A tryptophan on one of the target's helices sat in the middle of the site we'll be looking at, offering a broad, flat ring for a binder to lean against. The target was an HTH hxlR-type domain-containing protein from Actinomycetes, or possibly one domain of it, and the binder was a 117-residue nanobody.

Here is the target: MTRSRAQDPDVCGVTAAIAVIDGKWKTSLLWLLESGPHRPAELRRRLPGLSEKVLTQALREMAEDGLVHREVYDVLPPKTVYTLTGLGRDLSEALGPVSDWGHGHLDRLREREREREAAS

And here is the starting nanobody: EVQLVESGGGLVQTGGSLRLSCTASGSISRFFLIGWYRQVPGTQYELVAGILADDILIYEDSVKGRFTISRDNAKNTLYLQMNSLKPEDTGMYYCAGGRLGYSDASWGQGTQVTVSS

Co-folded model of the target and the binder:
Amino acid sequence: MTRSRAQDPDVCGVTAAIAVIDGKWKTSLLWLLESGPHRPAELRRRLPGLSEKVLTQALREMAEDGLVHREVYDVLPPKTVYTLTGLGRDLSEALGPVSDWGHGHLDRLREREREREAAS
Amino acid sequence: EVQLVESGGGLVQTGGSLRLSCTASGSISRFFLIGWYRQVPGTQYELVAGILADDILIYEDSVKGRFTISRDNAKNTLYLQMNSLKPEDTGMYYCAGGRLGYSDASWGQGTQVTVSS
């Protein structure tokens, strides 16, 4: 799924929502930013395997989608801090029911496996 | 509502080891983050180690290489293996879990870890 689909005014809402969370790291970044402001170095420290280039690109995309706000403080060295916007919090809340559906799906798979084992 | 109960805390000497356990009343795979927090007396809570999004292991810098978080989903149990303990590791350790998109977090009652010099 490409980012151009997320910004297409004719795309349906479900397609747009999926596009803005697409990628390995964006849901984890949403989670961390819910707890408060973070500097990029702090985000990298908490997410092993996340390179500076991948983090920078993900945060840029999230800012373009209105999910995060980038603040630069005029100090030496310059300090950049990311915070979750109201739109970002709205998205996070919308993902709760989706997560519930997914967990319920896993429960149904476990129930079917028990039934198969009992019938054997 | 998942309830969390910690065990395994105690008094150990510097360089010693402890293994903390956290048993849940339900599936721990429901949590987007499940992990261990600690409170050193007079300080804020800090995430010591966590499992995020099922497979991302997070460690606070001061415990990397010494602590290992793990879980057993079949037993609904989270573990923290603490090796090479230092006096600065002394504190109350809490098992906690949260779901993405919900403000309600589950917290255990805490278990005390005391590391003597």
């Amino acid at each position: 799924m490409t980012r151009s689909r997320a910004q297409d005014p004719d795309v349906c809402g479900v397609t747009a929502a999926i596009a803005v969370i697409d990628g390995k790291w964006k849901t984890s970044l949403l989670w961390l930013l819910e707890s408060g402001p973070h500097r990029p170095a702090e985000l990298r420290r908490r997410l092993p395997g996340l390179s500076e280039k991948v983090l920078t690109q993900a945060l840029r995309e999230m800012a373009e989608d209105g999910l995060v706000h980038r603040e630069v403080y005029d100090v030496l060295p310059p300090k950049t801090v990311y915070t979750l916007t109201g739109l970002g919090r709205d998205l996070s809340e919308a993902l709760g029911p989706v997560s519930d559906w997914g967990h319920g799906h896993l429960d149904r798979l476990r129930e079917r496996e028990r039934e198969r084992e009992a019938a054997s | 509502e998942v309830q969390l109960v910690e065990s395994g805390g105690g008094l150990v000497q510097t360089g010693g080891s402890l293994r903390l356990s956290c048993t849940a009343s339900g599936s721990i795979s429901r949590f987007f983050l499940i992990g261990w927090y600690r409170q050193v007396p007079g300080t804020q809570y800090e995430l010591v180690a966590g499992i995020l999004a099922d497979d991302i292991l997070i460690y606070e810098d001061s415990v990397k290489g010494r602590f290992t978080i793990s879980r057993d989903n079949a037993k609904n149990t989270l573990y923290l293996q603490m090796n090479s303990l230092k006096p600065e590791d002394t504190g109350m350790y809490y098992c906690a879990g949260g779901r993405l998109g919900y403000s309600d977090a589950s917290w255990g009652q805490g278990t005390q870890v005391t590391v003597s010099s």

Every structure and outcome you'll see reflects how a prediction model judged the interface, and none comes from the lab. Residues are numbered sequentially along each chain, without an antibody numbering scheme.

At the outset, the nanobody's Phe32 and Leu33 in CDR1, Leu52 in CDR2 and Leu100 in CDR3 surrounded that tryptophan, the target's Trp31. Nearby, binder Arg99 and Tyr102 engaged the target's Asp100. A script chose the changes, all in the nanobody, and each mutant was built on and compared with the best design so far, which I'll call the template.

We began with Ser29Leu/Leu52Ile, and computed binding went down. In CDR1, Ser29 had only grazed the target's His103 and Arg110, whereas Leu52 had rested against target Ser28 and Trp31. The model could not place the mutant reliably. Isoleucine branches closer to the backbone and may have fitted the ring less well, but either change could have been responsible.

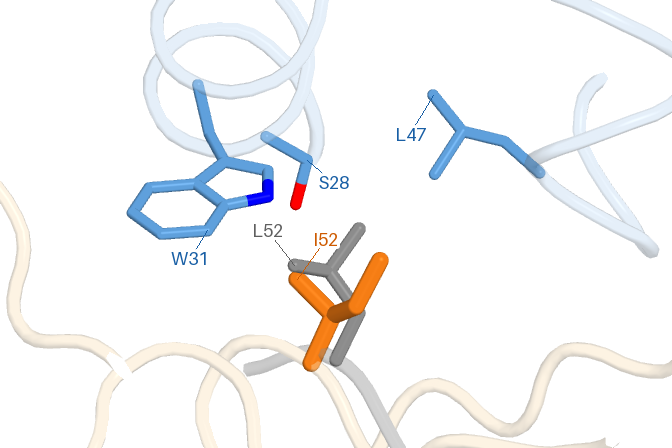
Leu52Ile near target Ser28, Trp31 and Leu47, with the old side chain gray, the new one orange and the target's residues blue. Only one of the repeated predictions is pictured each time, with dashes for its possible hydrogen bonds; a bond that most other predictions lack is treated as absent in the text.

Tyr102Gln, in CDR3, was predicted to be harmful. The tyrosine had lain over the target's Gly96 and hydrogen-bonded to its Asp100, and with glutamine the binding mode became uncertain. A glycine leaves a flat stretch on a helix, which a ring probably covered better than a flexible amide could.

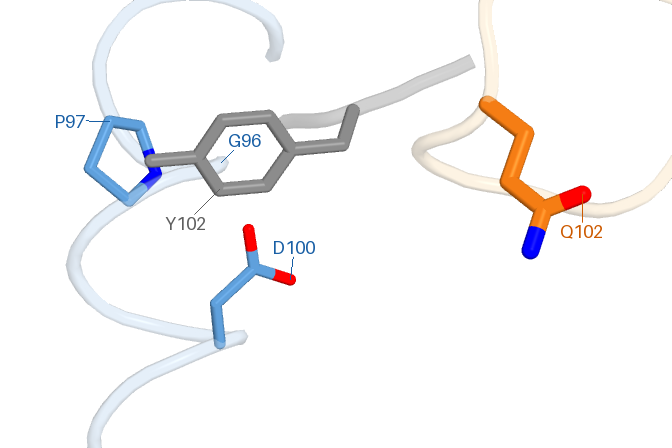
Tyr102Gln beside target Gly96, Pro97 and Asp100.

With Arg99Ser, also in CDR3, the nanobody was less likely to bind, by the model. Arginine had formed a salt bridge with the target's Asp100, and the mutant had no well-defined position on the target. Serine presumably lacked the reach and charge to stand in.

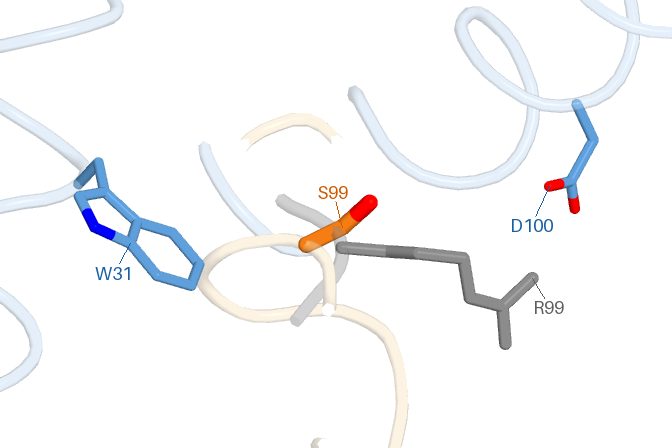
Arg99Ser, laid onto the template's pose, near target Trp31 and Asp100.

Over in CDR1, Arg30Thr was predicted to be deleterious. The arginine had run alongside the target's His103 and hydrogen-bonded to it. No dependable arrangement emerged with threonine, whose short, branched side chain may have been unable to lie along the histidine.

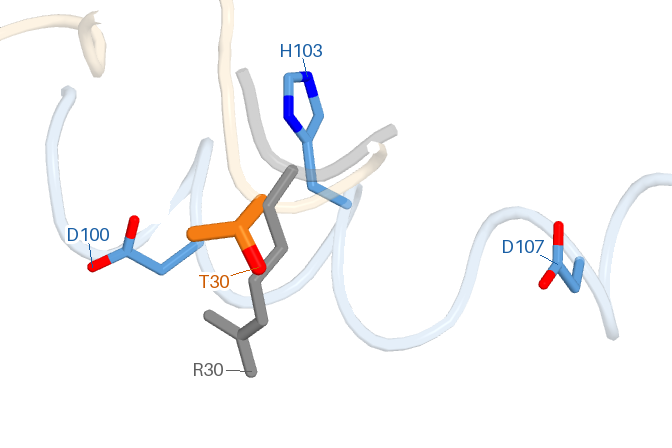
Arg30Thr with target Asp100, His103 and Asp107.

Next came Arg30Ser/Phe32Asn, which lowered computed binding. It replaced both the arginine beside the target's His103 and the ring that covered target Thr27, Ser28 and Trp31, and the model was unsure where the nanobody belonged. Both new side chains were smaller and polar, so lost surface contact was a plausible cause, though we couldn't divide the blame.

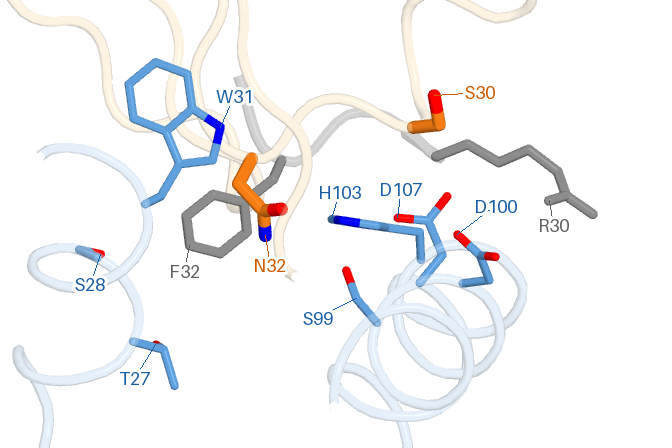
Arg30Ser/Phe32Asn amid target Thr27, Ser28, Trp31, Asp100 and His103.

Ile58Met, in CDR2, was predicted to be helpful. Isoleucine had hardly reached the target's Arg46, while methionine settled against it. Despite its charged tip, arginine has a hydrocarbon stem, and the longer, more flexible methionine probably made use of that surface. This mutant became the template.

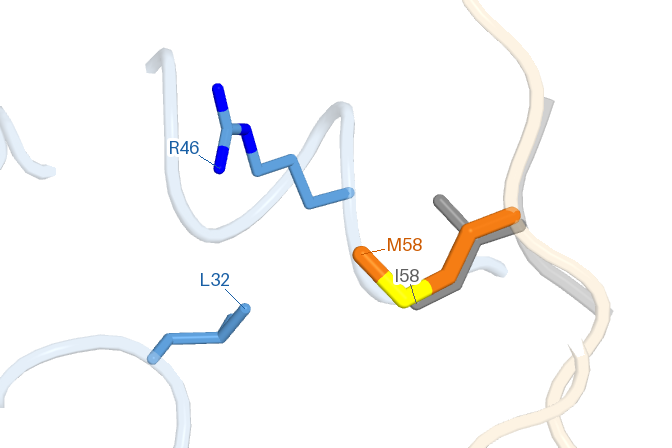
Ile58Met next to target Leu32 and Arg46.

For Gly101Tyr, in CDR3, computed binding dropped sharply. The glycine had skimmed the target's Ser92, Glu93 and Gly96, and with tyrosine there was no trustworthy placement. The loop seems to have passed too close to the helix to accommodate a ring.

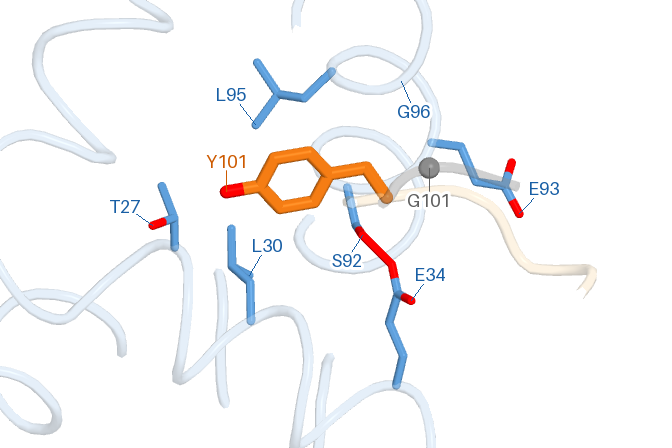
Gly101Tyr near target Ser92, Glu93, Leu95 and Gly96.

Phe32Asn, now on its own, was predicted to be strongly deleterious. Without the phenylalanine against the target's Thr27, Ser28 and Trp31, the model could not settle on a complex. Here the loss belonged to a single change, suggesting that a small polar amide was a poor substitute for an aromatic face beside the tryptophan.

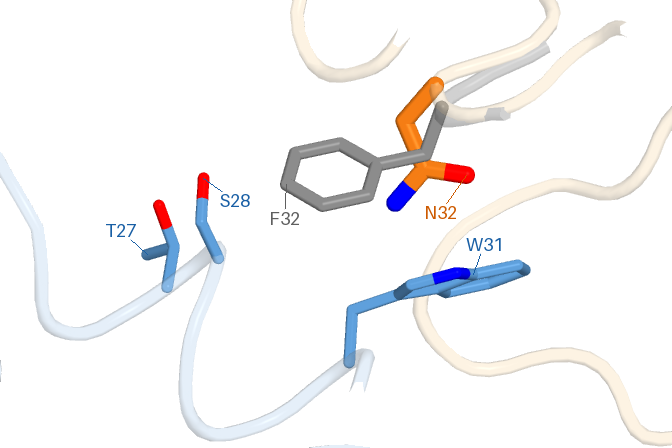
Phe32Asn, overlaid on the template's pose, with target Thr27, Ser28 and Trp31.

Phe32Leu/Gly98Arg made the nanobody much less likely to bind, by the model. Binder Phe32 had leaned on the target's Trp31, and Gly98, in CDR3, had just brushed it; the mutant's placement was unreliable. Leucine might have been too small a replacement for the ring, or arginine might have crowded the tryptophan. The pair couldn't tell us which.

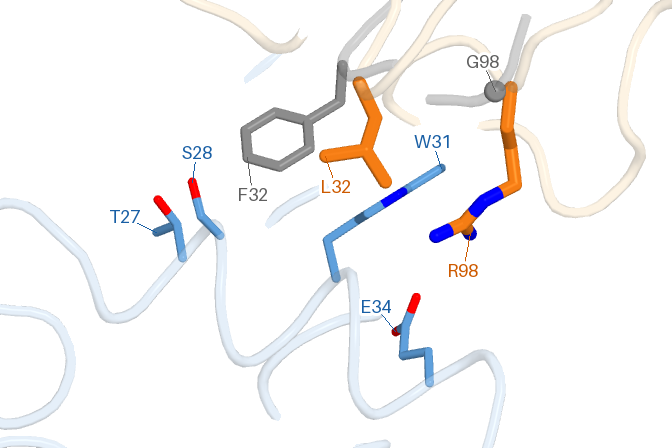
Phe32Leu/Gly98Arg, set onto the template's pose, near target Thr27, Ser28, Trp31 and Glu34.

With Tyr102Trp, computed binding fell a long way. Tyrosine's seat on the target's Gly96 and its hydrogen bond to target Asp100 gave way to an uncertain complex. Tryptophan is bulkier and carries its hydrogen-bond donor elsewhere. Taken with the glutamine result, this suggested that the site wanted tyrosine's particular pairing of ring and hydroxyl.

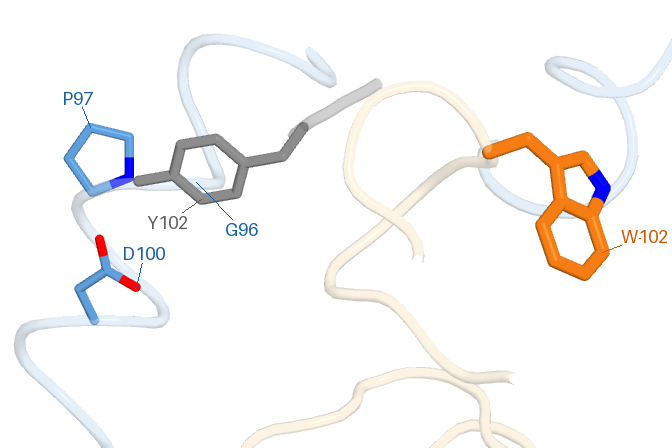
Tyr102Trp, superposed on the template's pose, with target Gly96, Pro97 and Asp100.

Leu57Ile/Tyr102Ser was predicted to be very harmful, and its docking was in doubt. Leu57, in CDR2, had made only glancing contact with the target's Pro48. Serine kept a hydroxyl at binder position 102, but without a ring to cover target Gly96 or carry it toward Asp100. That fitted the other tyrosine replacements, although the isoleucine may have contributed.

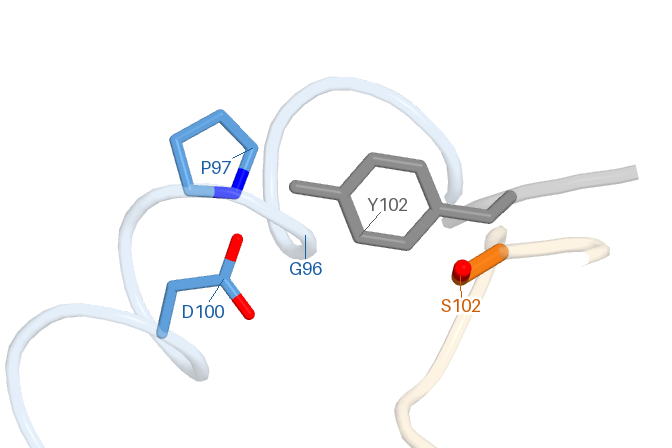
Tyr102Ser close to target Gly96, Pro97 and Asp100.

Then we had Ser29Val/Leu33Met, both in CDR1, and computed binding went up. Valine still grazed the target's His103, though no longer its Arg110, and methionine lay against target Trp31 as leucine had. Methionine's sulfur often sits well on aromatic rings, but these contacts didn't explain the gain, and neither change was tested alone. Both joined Met58 in the new template.

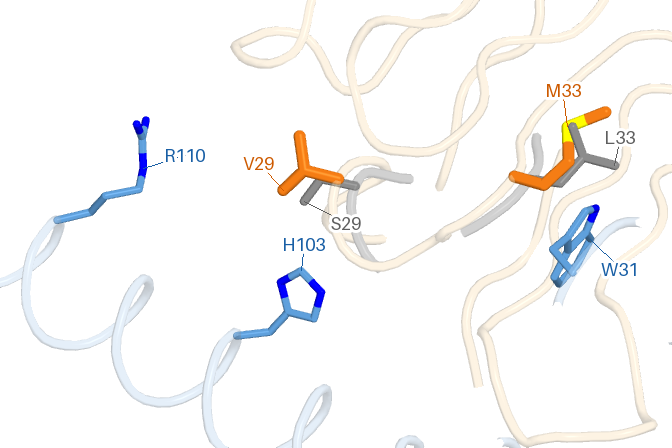
Ser29Val/Leu33Met with target Trp31, His103 and Arg110.

Gly101Tyr, repeated on this template, was predicted to be severely deleterious. The glycine had been lightly touching the target's Glu34 as well as Ser92, Glu93 and Gly96, and tyrosine again left the model without a clear binding mode. The changes in CDR1 had apparently made no room for it.

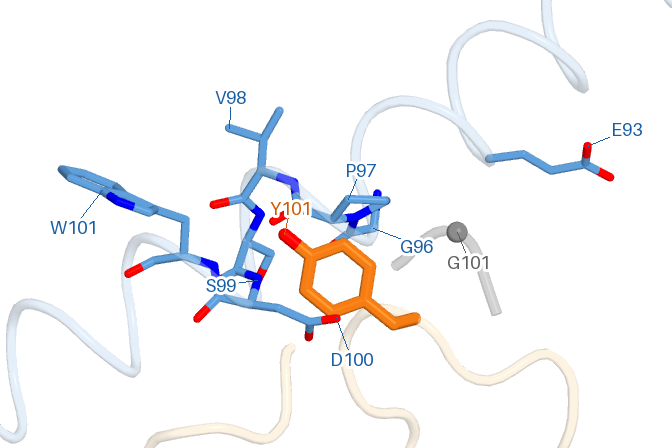
Gly101Tyr, placed on the template's pose, near target Glu93, Gly96, Pro97 and Asp100.

Gly101Ala left the nanobody far less likely to bind, by the model. Just one added methyl group, facing the target's Glu34, Ser92, Glu93 and Gly96, was enough to make the placement uncertain. Either the gap was very tight or the loop needed a backbone shape that only glycine adopts easily. Notice that a residue with faint contacts could still matter greatly.

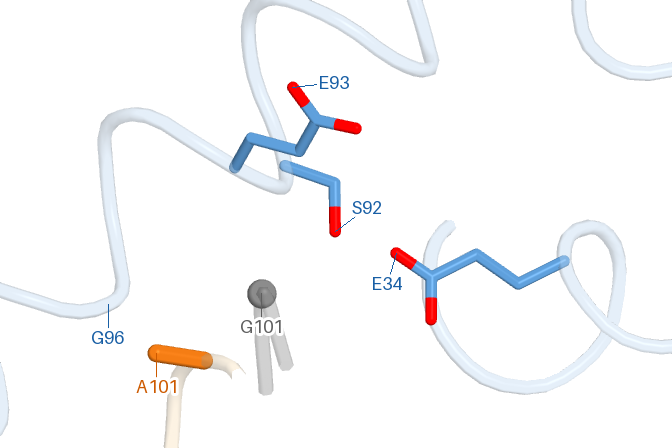
Gly101Ala, laid over the template's pose, among target Glu34, Ser92, Glu93 and Gly96.

Val29Gly/Leu100Glu sent computed binding steeply down. Valine had been at the fringe, by the target's His103, but the leucine had nestled among target Thr27, Trp31 and Leu95. No convincing complex was found. Putting a carboxylate in that largely nonpolar spot was the likelier cause, though glycine could also have loosened CDR1.

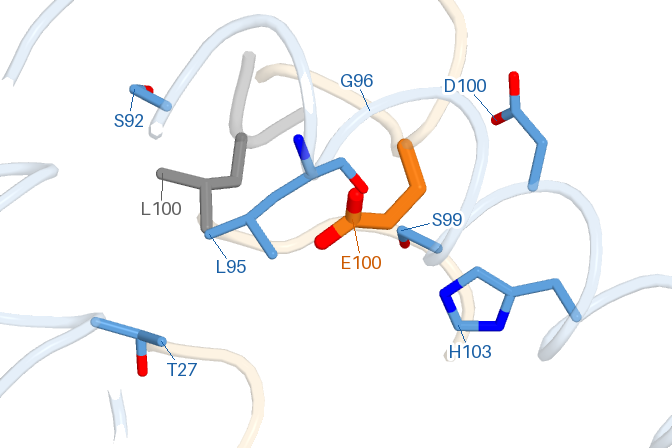
Leu100Glu, fitted onto the template's pose, near target Thr27, Ser92, Leu95 and Asp100.

Val29Phe/Arg99Lys was predicted to be highly deleterious. Yet lysine kept the salt bridge to the target's Asp100, phenylalanine brushed target His103 and Arg110, and the backbone of binder Gly101 gained a hydrogen bond to target Ser92. The contacts didn't account for the loss, and we couldn't assign it to either change. A reasonable-looking set of contacts was no guarantee of a favorable prediction.

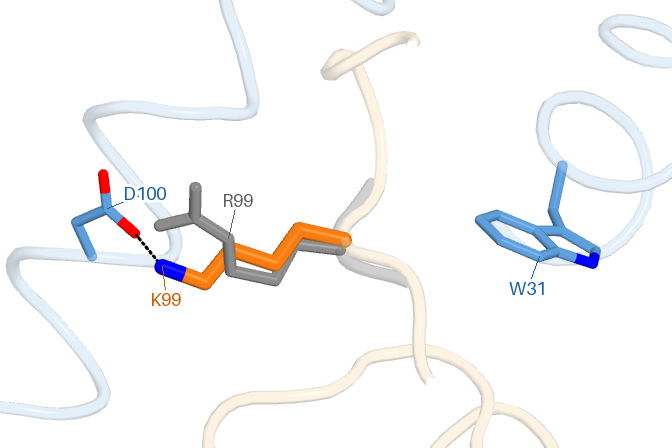
Arg99Lys alongside target Trp31 and Asp100.

Leu100Phe, in CDR3, was predicted to be beneficial. Phenylalanine retained leucine's contacts with the target's Thr27, Trp31 and Leu95, and extended to target Leu30 and Ser92. The larger ring probably filled a hydrophobic pocket that leucine had left partly empty, which was also consistent with the glutamate mutant faring badly. Phe100 was carried into the template.

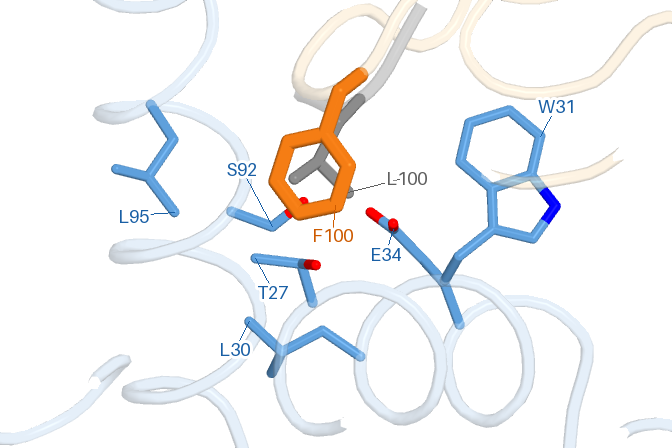
Leu100Phe surrounded by target Thr27, Leu30, Trp31, Glu34, Ser92 and Leu95.

Arg30Glu was predicted to be neutral, and the template stayed as it was. By this stage the arginine formed a salt bridge with the target's Asp100 and lay against its His103. Glutamate gave up the bridge but kept the histidine contact. Since the shorter threonine had been harmful on the starting design, reaching the histidine may have mattered more than charge.

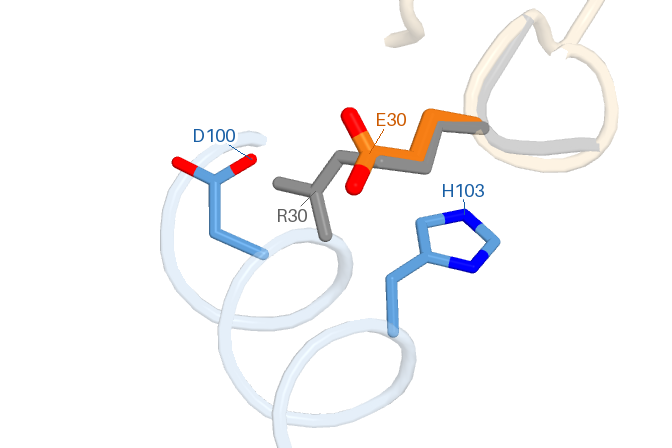
Arg30Glu facing target Asp100 and His103.

The best design overall was therefore Ser29Val/Leu33Met/Ile58Met/Leu100Phe. It was far more likely to bind than the starting nanobody, by the model, although confidence in its interface was only moderate.

Here is its sequence: EVQLVESGGGLVQTGGSLRLSCTASGSIVRFFMIGWYRQVPGTQYELVAGILADDILMYEDSVKGRFTISRDNAKNTLYLQMNSLKPEDTGMYYCAGGRFGYSDASWGQGTQVTVSS

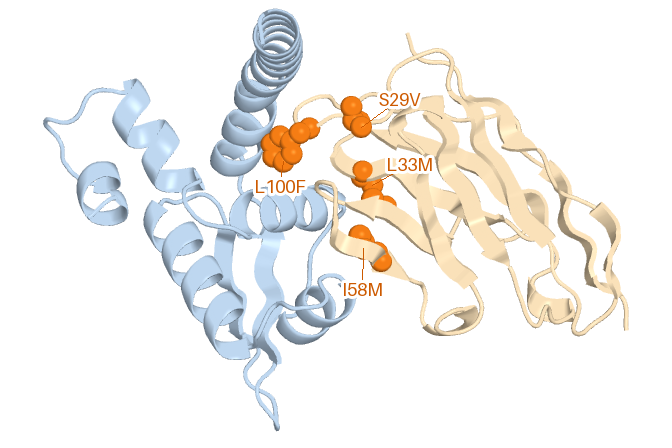
The whole final complex, with the target pale blue, the nanobody pale orange and the side chains that differ from the start as orange spheres.

So what did this target want from a binder? The predictions favored hydrophobic cover around its Trp31, supplied by the binder's Phe32, Met33, Leu52 and Phe100, with that last ring reaching toward target Leu30 and Leu95. In CDR2, Ile56 lay against the target's Trp25 and Leu47, though it was never varied, and the long, flexible Met58 was preferred against target Arg46.

Along the helix bearing the target's Gly96 and Asp100, the predictions favored glycine at binder position 101 and tyrosine at 102, its ring lying on the helix and its hydroxyl available to the aspartate. Arginine remained the best-supported choice at binder position 99, even though its salt bridge was not among the final design's main contacts. Binder position 30 seemed to need a side chain long enough to meet the target's His103, with either charge tolerated.

The predictions argued against small polar residues in place of the binder's Phe32 or Arg99, against every tested replacement of its Gly101 or Tyr102, and, less directly, against a negative charge at its position 100. The computed gains came from mutants that kept those anchors and adjusted the nonpolar side chains around them.